Scientist: The target is an ESAT-6-like protein from Nocardia: MSLTNLDSGSGTFGADEAGVDNVVTRMEDAITTLRTSLNKINDSVQGSKSSWEGDARVQFEKVATEWDDEVSRLNGKLDELTAAVNAGKGAIVEADSQGLA

The starting minibinder is: MDVFEFLRERKEKLSRIIEKARKGEVNPVERKFVEELKTLKKLLAKLEDLLEEARENGDDERYVDGVMRKFRELDEEEERRHQ

Here is the predicted structure of the unmutated complex.
């Protein structure tokens, strides 16, 4: 008896949907991990301000400002990628239903 | 801008920020910031690898191509809003 003892019908609709769900889940997880990493870095930056002294503080604040711009850009692009991931799922469903003709 | 171009450019930008931060690296918090940026850069590379892997799978190729096409559309729309 094998763990791959699958018959038809039980939630299995074509290979596209099963394979696409895996890619979608992995992409969504990667995006979430990226957002979590961004937030963690921002917390570290904010928490470090009291530890900075003199010229080192000024230089780090410049780097932190550049980082903040990058965070905003990354979050915006991740939003766009998330929307694209979800739209891609819709396109496959439409193609599948049209294939019945 | 396609997704691979975006990912490559973000990794390059992170490398430049990392380099600038290393010049000021004096305490454990700065060192942690640098390591966190390196981790973020690796996460971007991992997403890039995921997309490449999925494109090599025939069933996933259509889906990934659709995602890349839609991402470009949304990115161009966003740029217009920021003009």
């Amino acid at each position: 008896m094998s763990l791959t003892n699958l018959d038809s019908g039980s939630g299995t609709f074509g290979a596209d949907e099963a394979g696409v769900d895996n890619v979608v889940t992995r992409m969504e997880d990667a995006i979430t991990t990226l957002r979590t990493s961004l937030n963690k870095i921002n917390d570290s930056v904010q928490g470090s301000k009291s530890s900075w002294e003199g010229d080192a503080r000024v230089q780090f604040e410049k780097v932190a400002t550049e980082w903040d711009d990058e965070v905003s850009r990354l979050n915006g692009k991740l939003d766009e990628l998330t929307a694209a991931v979800n739209a891609g799922k819709g396109a496959i469903v439409e193609a599948d239903s049209q294939g019945l003709a | 801008m396609d997704v691979f171009e975006f990912l490559r450019e973000r990794k390059e930008k992170l490398s430049r920020i990392i380099e600038k931060a290393r010049k000021g690296e004096v305490n454990p918090v700065e060192r942690k910031f640098v390591e966190e940026l390196k981790t973020l850069k690796k996460l971007l590379a991992k997403l890039e690898d995921l997309l490449e892997e999925a494109r090599e799978n025939g069933d996933d190729e259509r889906y990934v191509d659709g995602v890349m096409r839609k991402f470009r559309e949304l990115d161009e729309e966003e740029e217009r809003r920021h003009q």

Colleague: All structures and binding outcomes here are computational estimates, and none has been measured.

Scientist: Binder Phe6 touches target Leu74 and Lys77, Asp60 touches target Val23, and Val67 target Ala84 and Val85. True or false: F6E, D60W and V67T together would favor binding.

Colleague: False; predicted binding falls sharply, with no reliable pose. Charge beside target Leu74 may contribute.

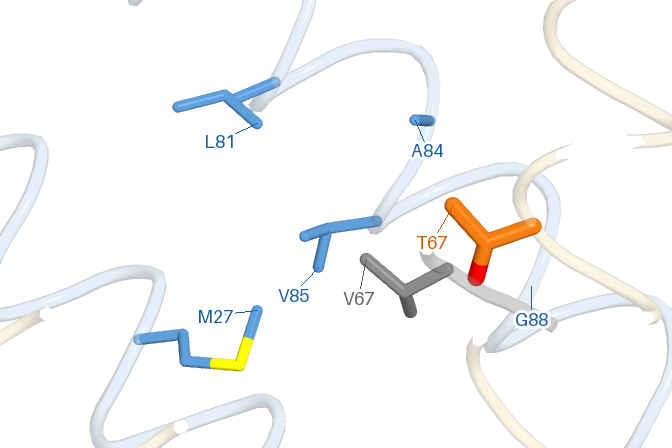
V67T (old side chain gray, new orange) with target Ala84 and Val85 (blue). The close-ups each come from a single predicted structure, whose polar contacts are dashed; some don't hold up in repeat predictions, and the text doesn't count them.

Scientist: How does binding shift with L40F, E53K and A54Y? Binder Leu40 contacts target Leu38, Ile41 and Trp67, Glu53 pairs with target Arg26, and Ala54 meets target Val23.

Colleague: Far downward, in the prediction. Phe40 and Tyr54 reach more target residues, but the salt bridge disappears. Crowding or that loss could be responsible.

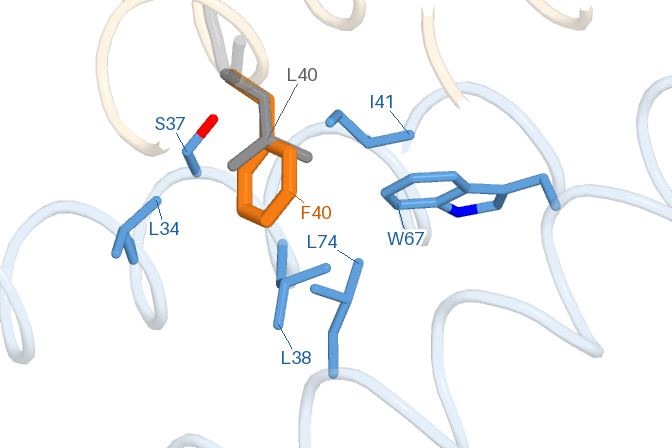
L40F among target Leu38, Ile41 and Trp67.

Scientist: Binder Leu43 touches target Thr33 and Leu34, Tyr63 covers the target's Val20 to Ile92 patch and hydrogen-bonds to its Val85 backbone, and Asp75 pairs with target Lys77. Do L43A, Y63I and D75N tighten or loosen the modelled complex?

Colleague: Neither appreciably, so they aren't kept. Ile63 loses the backbone bond but retains some packing, while Asn75 hydrogen-bonds to target Lys77, perhaps compensating for the lost salt bridge.

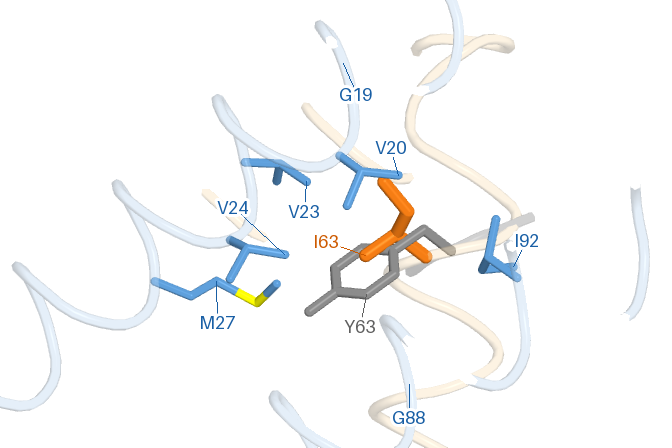
Y63I near target Val20, Val23 and Ile92.

Scientist: Should I expect R10E, L43F and L44N to boost binding? Binder Arg10 pairs with target Glu70, and both leucines touch target Leu34.

Colleague: No, expect a steep decline, with no dependable pose. Repulsion from target Glu70 and burial of polar Asn44 are plausible causes.

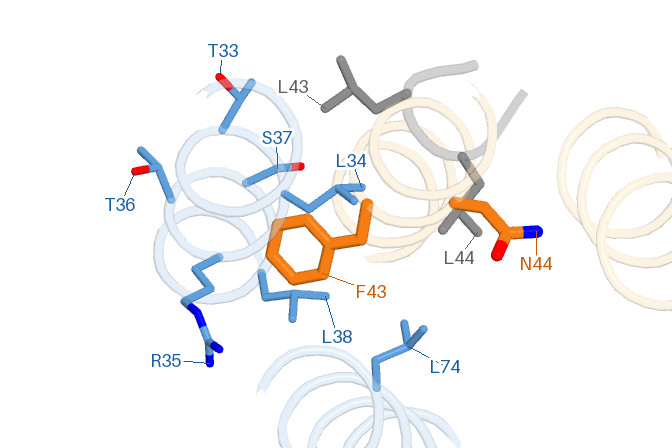
L43F and L44N overlaid on the earlier pose, near target Leu34 and Ser37.

Scientist: How would you describe the impact of I17M, E30V and L40I? Binder Ile17 contacts target Glu66 and Glu70, Glu30 target Phe60, and Leu40 the target's Ile41 patch.

Colleague: Strongly negative, most likely. Val30 moves to target Trp52, and distant binder Tyr63 loses its backbone bond, suggesting a disturbed fit.

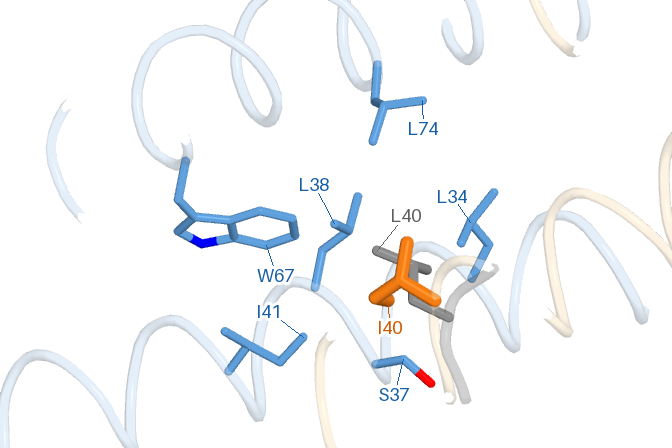
L40I among target Leu34, Ile41 and Trp67.

Scientist: Binder Val3 touches target Leu81, Val29 target Ser48, and Lys70 target Ala84 and Ala87. True or false: V3I, V29E and K70V would favor binding.

Colleague: False; predicted binding is far worse. No trustworthy pose emerges to show why.

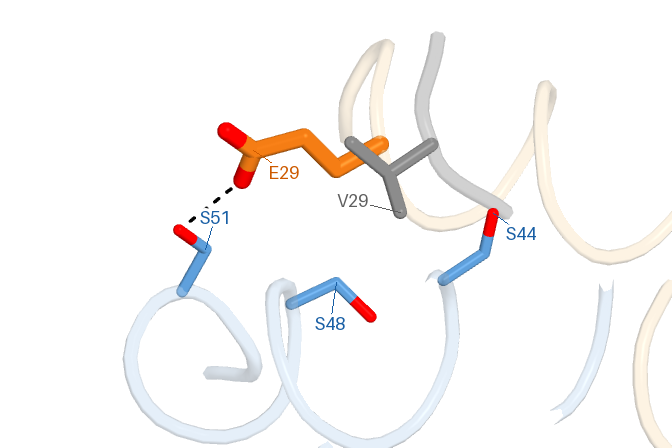
V29E near target Ser44, Ser48 and Ser51.

Scientist: How does binding shift with K32E, L50Y and A54G? Binder Lys32 grazes target Ser44, Leu50 contacts target Arg26 and Met27, and Ala54 target Val23.

Colleague: Sharply downward in the model, without a settled pose. Glycine may weaken the helix, and tyrosine may crowd its neighbors.

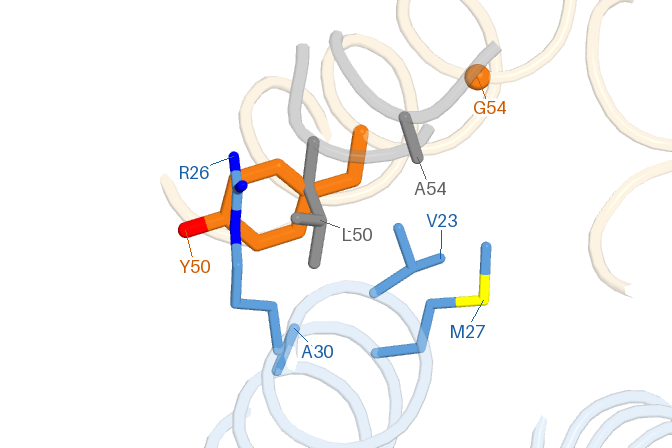
L50Y and A54G near target Val23, Arg26 and Met27.

Scientist: Do F6I, F71M and D75P tighten or loosen the modelled complex? All three original residues contact target Lys77, with Phe71 also against target Glu80 and Leu81.

Colleague: They loosen it greatly, leaving the pose uncertain. Proline probably disrupts the binder's third helix, and two aromatic rings are lost too.

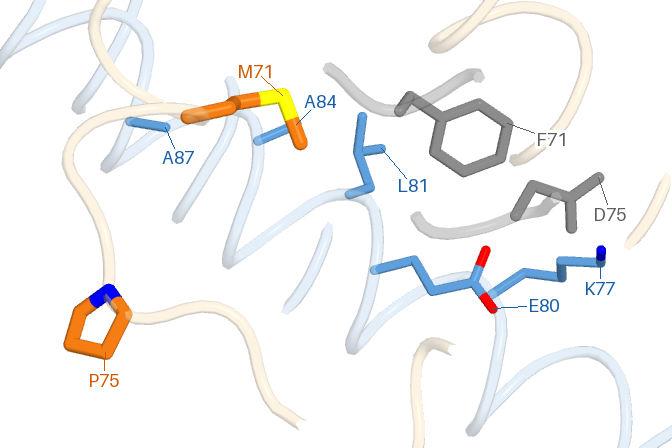
F71M and D75P overlaid on the earlier pose, near target Lys77, Glu80 and Leu81.

Scientist: Should I expect a boost from R10Y, E30D and L47V? Binder Arg10 pairs with target Glu70, Glu30 touches target Phe60, and Leu47 brushes target Ala30, Leu34 and Leu81.

Colleague: No, expect a large decline and no reliable pose. Removing the salt bridge may contribute.

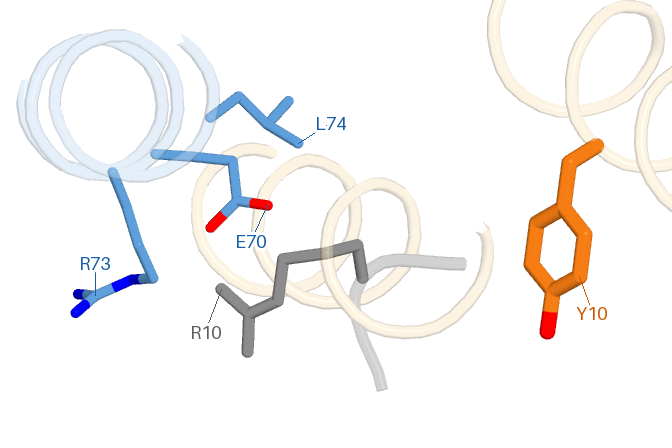
R10Y overlaid on the earlier pose, near target Glu70, Arg73 and Leu74.

Scientist: What is the impact of R10F, K70D and E78S? Binder Arg10 has that salt bridge, Lys70 rests on target Ala84 and Ala87, and Glu78 lies near target Glu80.

Colleague: Very negative, most likely, and the pose shifts. Phe10 touches target Glu70 and Leu74 without pairing charges, while Asp70 and Ser78 make no lasting contact. Those losses may outweigh any relieved repulsion.

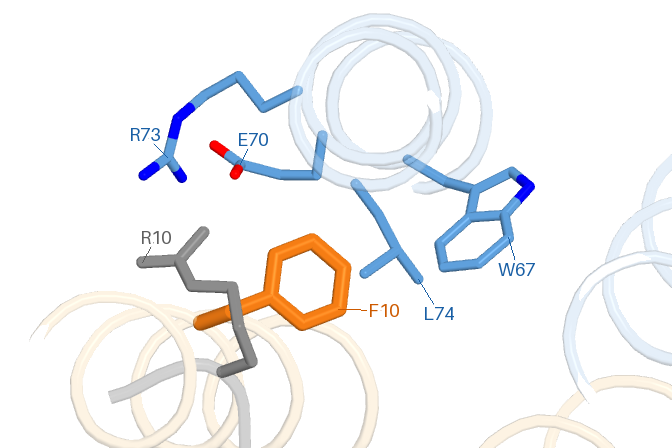
R10F near target Glu70 and Leu74.

Scientist: Binder Leu14, Glu30 and Leu44 touch target Trp67, Phe60 and Leu34, respectively. True or false: L14M, E30Q and L44Y would favor binding.

Colleague: False; predicted binding is about the same, so the start remains the working design. Tyr44 reaches target Leu74 and hydrogen-bonds to target Glu70, but binder Glu53 loses its salt bridge, possibly cancelling the gain.

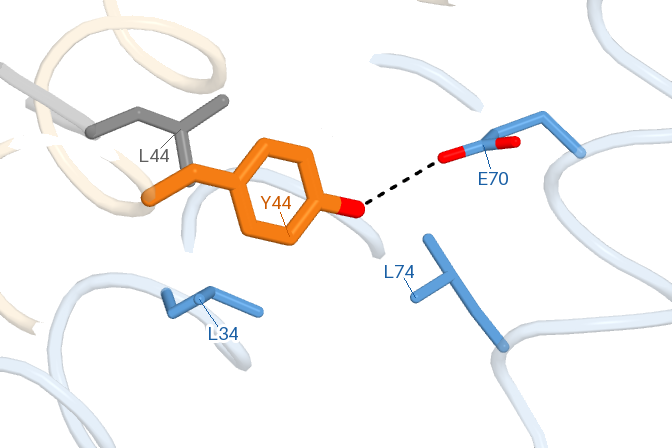
L44Y with target Leu34, Glu70 and Leu74.

Scientist: How does binding shift with K13E, E25P and D59E? Binder Lys13 touches target Glu70; Glu25 and Asp59 have no stable target partner.

Colleague: Upward, in the prediction, and this becomes the working design. Pro25 meets target Ala56 and may stiffen its own loop. Charge doesn't explain the gain, since Glu13 sits near target Glu66 and Glu70, and Glu59 near target Asp16.

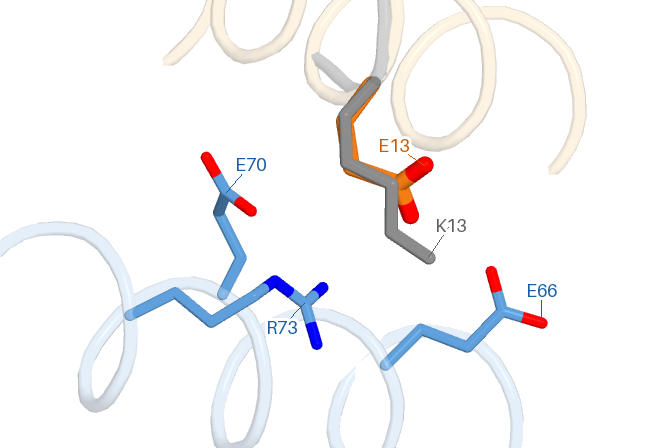
K13E near target Glu66, Glu70 and Arg73.

Scientist: Do F6E, A21Y and N57L tighten or loosen that modelled complex? Binder Phe6 contacts target Leu74 and Lys77, Ala21 target Val63, and Asn57 nothing steadily.

Colleague: They loosen it severely, with no convincing pose. Losing Phe6 is again suspect, though Tyr21 could also be too bulky.

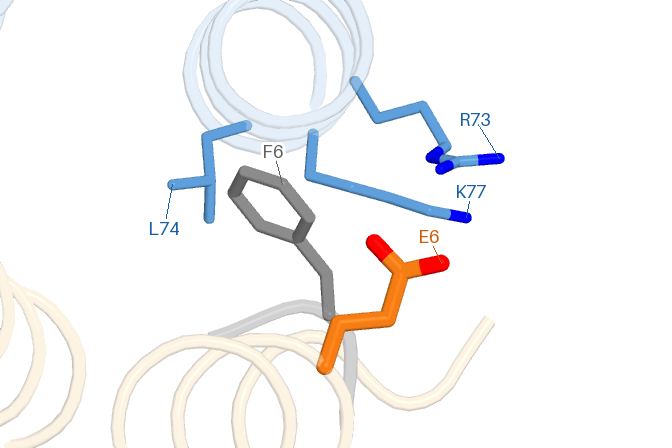
F6E near target Arg73, Leu74 and Lys77.

Scientist: Should I expect L14I, V29M and F33I to boost binding? Binder Leu14 touches target Trp67, Val29 target Ser48 and Phe60, and Phe33 target Ile41, Val45, Phe60, Val63 and Trp67.

Colleague: No, expect little change, so the working design stays. Ile14 only skims the target, while Ile33 contacts target Ser44, Val45 and Phe60, apparently enough packing here.

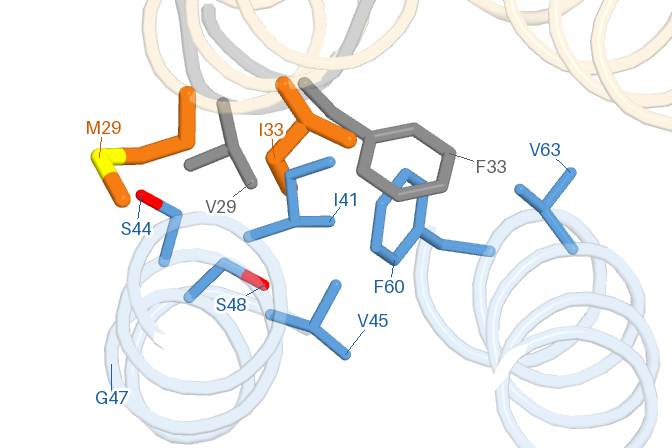
F33I and V29M near target Val45, Ser48 and Phe60.

Scientist: How would you describe the impact of N27T, E36Q and L43E? Binder Asn27 grazes target Ala56, Glu36 touches target Ile41, and Leu43 target Thr33 and Leu34.

Colleague: Positive, most likely, and all three join the working design. Glu43 keeps leucine's contacts and adds a hydrogen bond to target Ser37. That may help, although no substitution is isolated.

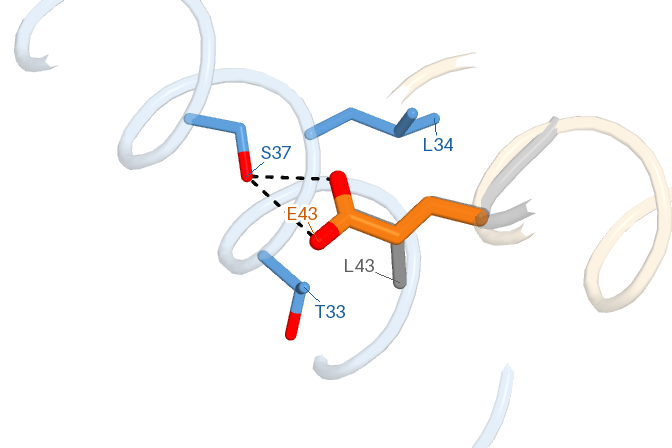
L43E with target Thr33, Leu34 and Ser37.

Scientist: Binder Phe6 touches target Leu74 and Lys77, Val29 target Ser48 and Phe60, and Leu44 target Leu34. True or false: F6Y, V29M and L44D would favor binding.

Colleague: False; predicted binding drops steeply, and the pose is unresolved. V29M was tolerated earlier, which points toward buried charge at Asp44 or the hydroxyl of Tyr6.

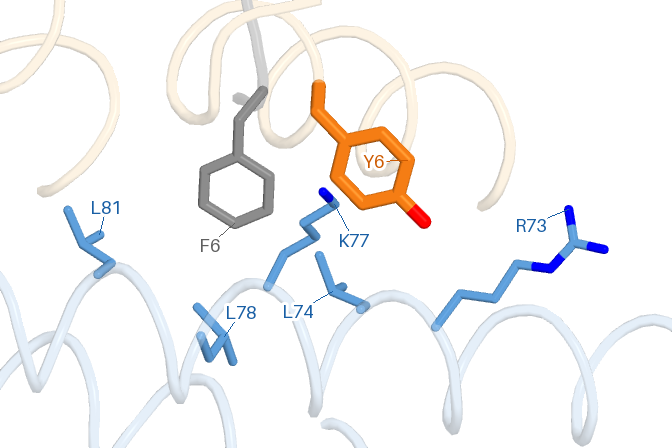
F6Y near target Leu74, Lys77 and Leu78.

Scientist: How does binding shift with K20R, G24M and F33I? Binder Lys20 pairs with target Glu66, Gly24 brushes target Gln59, and Phe33 fills the target's Phe60 patch.

Colleague: Downward, in the model. Met24 gains packing, but Ile33 covers less of that patch. Arg20 keeps the salt bridge yet approaches target Lys62, possibly adding repulsion.

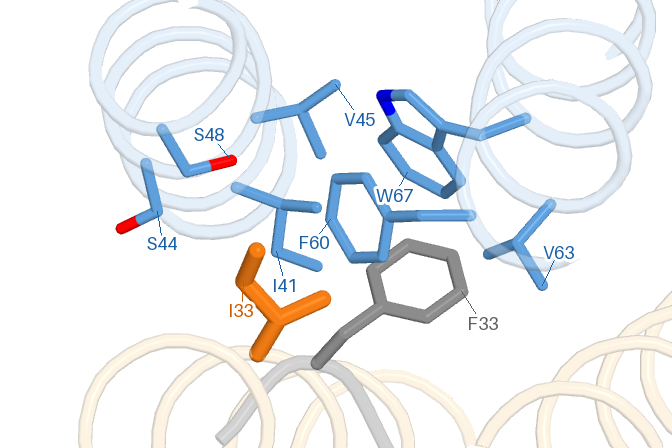
F33I near target Ser44, Val45 and Phe60.

Scientist: Do A21I, L74V and D75M tighten or loosen the modelled complex? Binder Ala21 touches target Val63, Leu74 touches target Glu80 and Ala83, and Asp75 pairs with target Lys77.

Colleague: They loosen it greatly, with no credible pose. Methionine cannot replace that polar link, and Ile21 may crowd the interface.

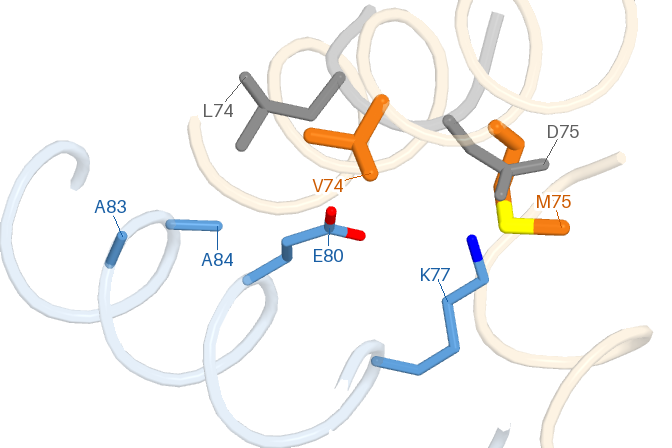
D75M and L74V near target Lys77, Glu80 and Ala83.

Scientist: Should I expect a boost from F33I, L40A and F71L? Binder Phe33 and Leu40 share target Ile41 and Trp67, while Phe71 contacts target Lys77, Glu80 and Leu81.

Colleague: No, expect a large decline and no dependable pose. Shrinking all three probably removes too much hydrophobic packing.

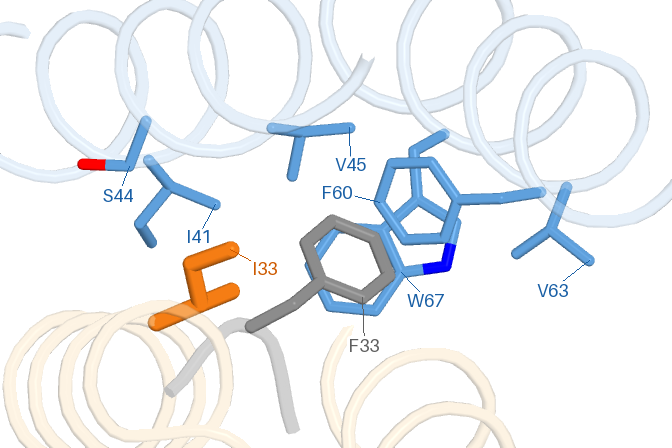
F33I near target Ile41, Phe60 and Trp67.

Scientist: Which design is best overall?

Colleague: The predictions favor the one carrying K13E, E25P, N27T, E36Q, L43E and D59E: MDVFEFLRERKEELSRIIEKARKGPVTPVERKFVEQLKTLKKELAKLEDLLEEARENGEDERYVDGVMRKFRELDEEEERRHQ

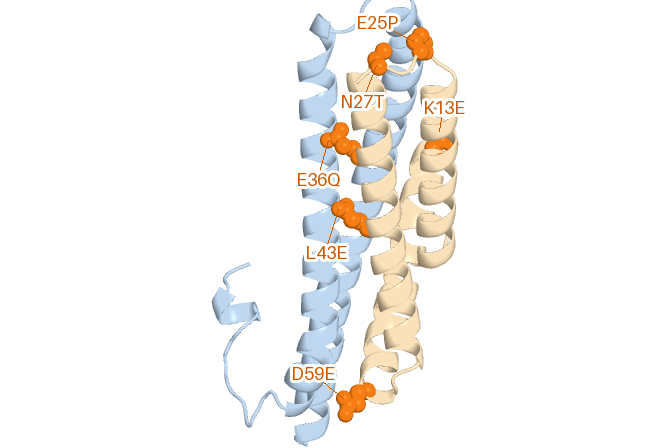
The final complex, with the target pale blue, the binder pale orange and the changed side chains as orange spheres.

Scientist: What does this target want from a binder?

Colleague: The predictions favor hydrophobic coverage of its helices. Binder Phe33, Leu37 and Leu40 cover target Ile41 and Trp67, binder Leu44 meets target Leu34, and binder Phe6 and Phe71 flank target Lys77. Position 33 can accept isoleucine and position 44 tyrosine in some combinations.

Around that core, they favor polar partners: binder Arg10 for target Glu70, Asp75 or Asn75 for target Lys77, and Glu43 for target Ser37. Proline appears to suit the binder's loop at position 25.

They disfavor variants that replace binder Phe6, Arg10, Leu40, Lys70 or Phe71, enlarge Ala21, put small polar residues at position 44, or introduce proline or glycine into a helix. Because the substitutions come in groups, each of these preferences is an inference.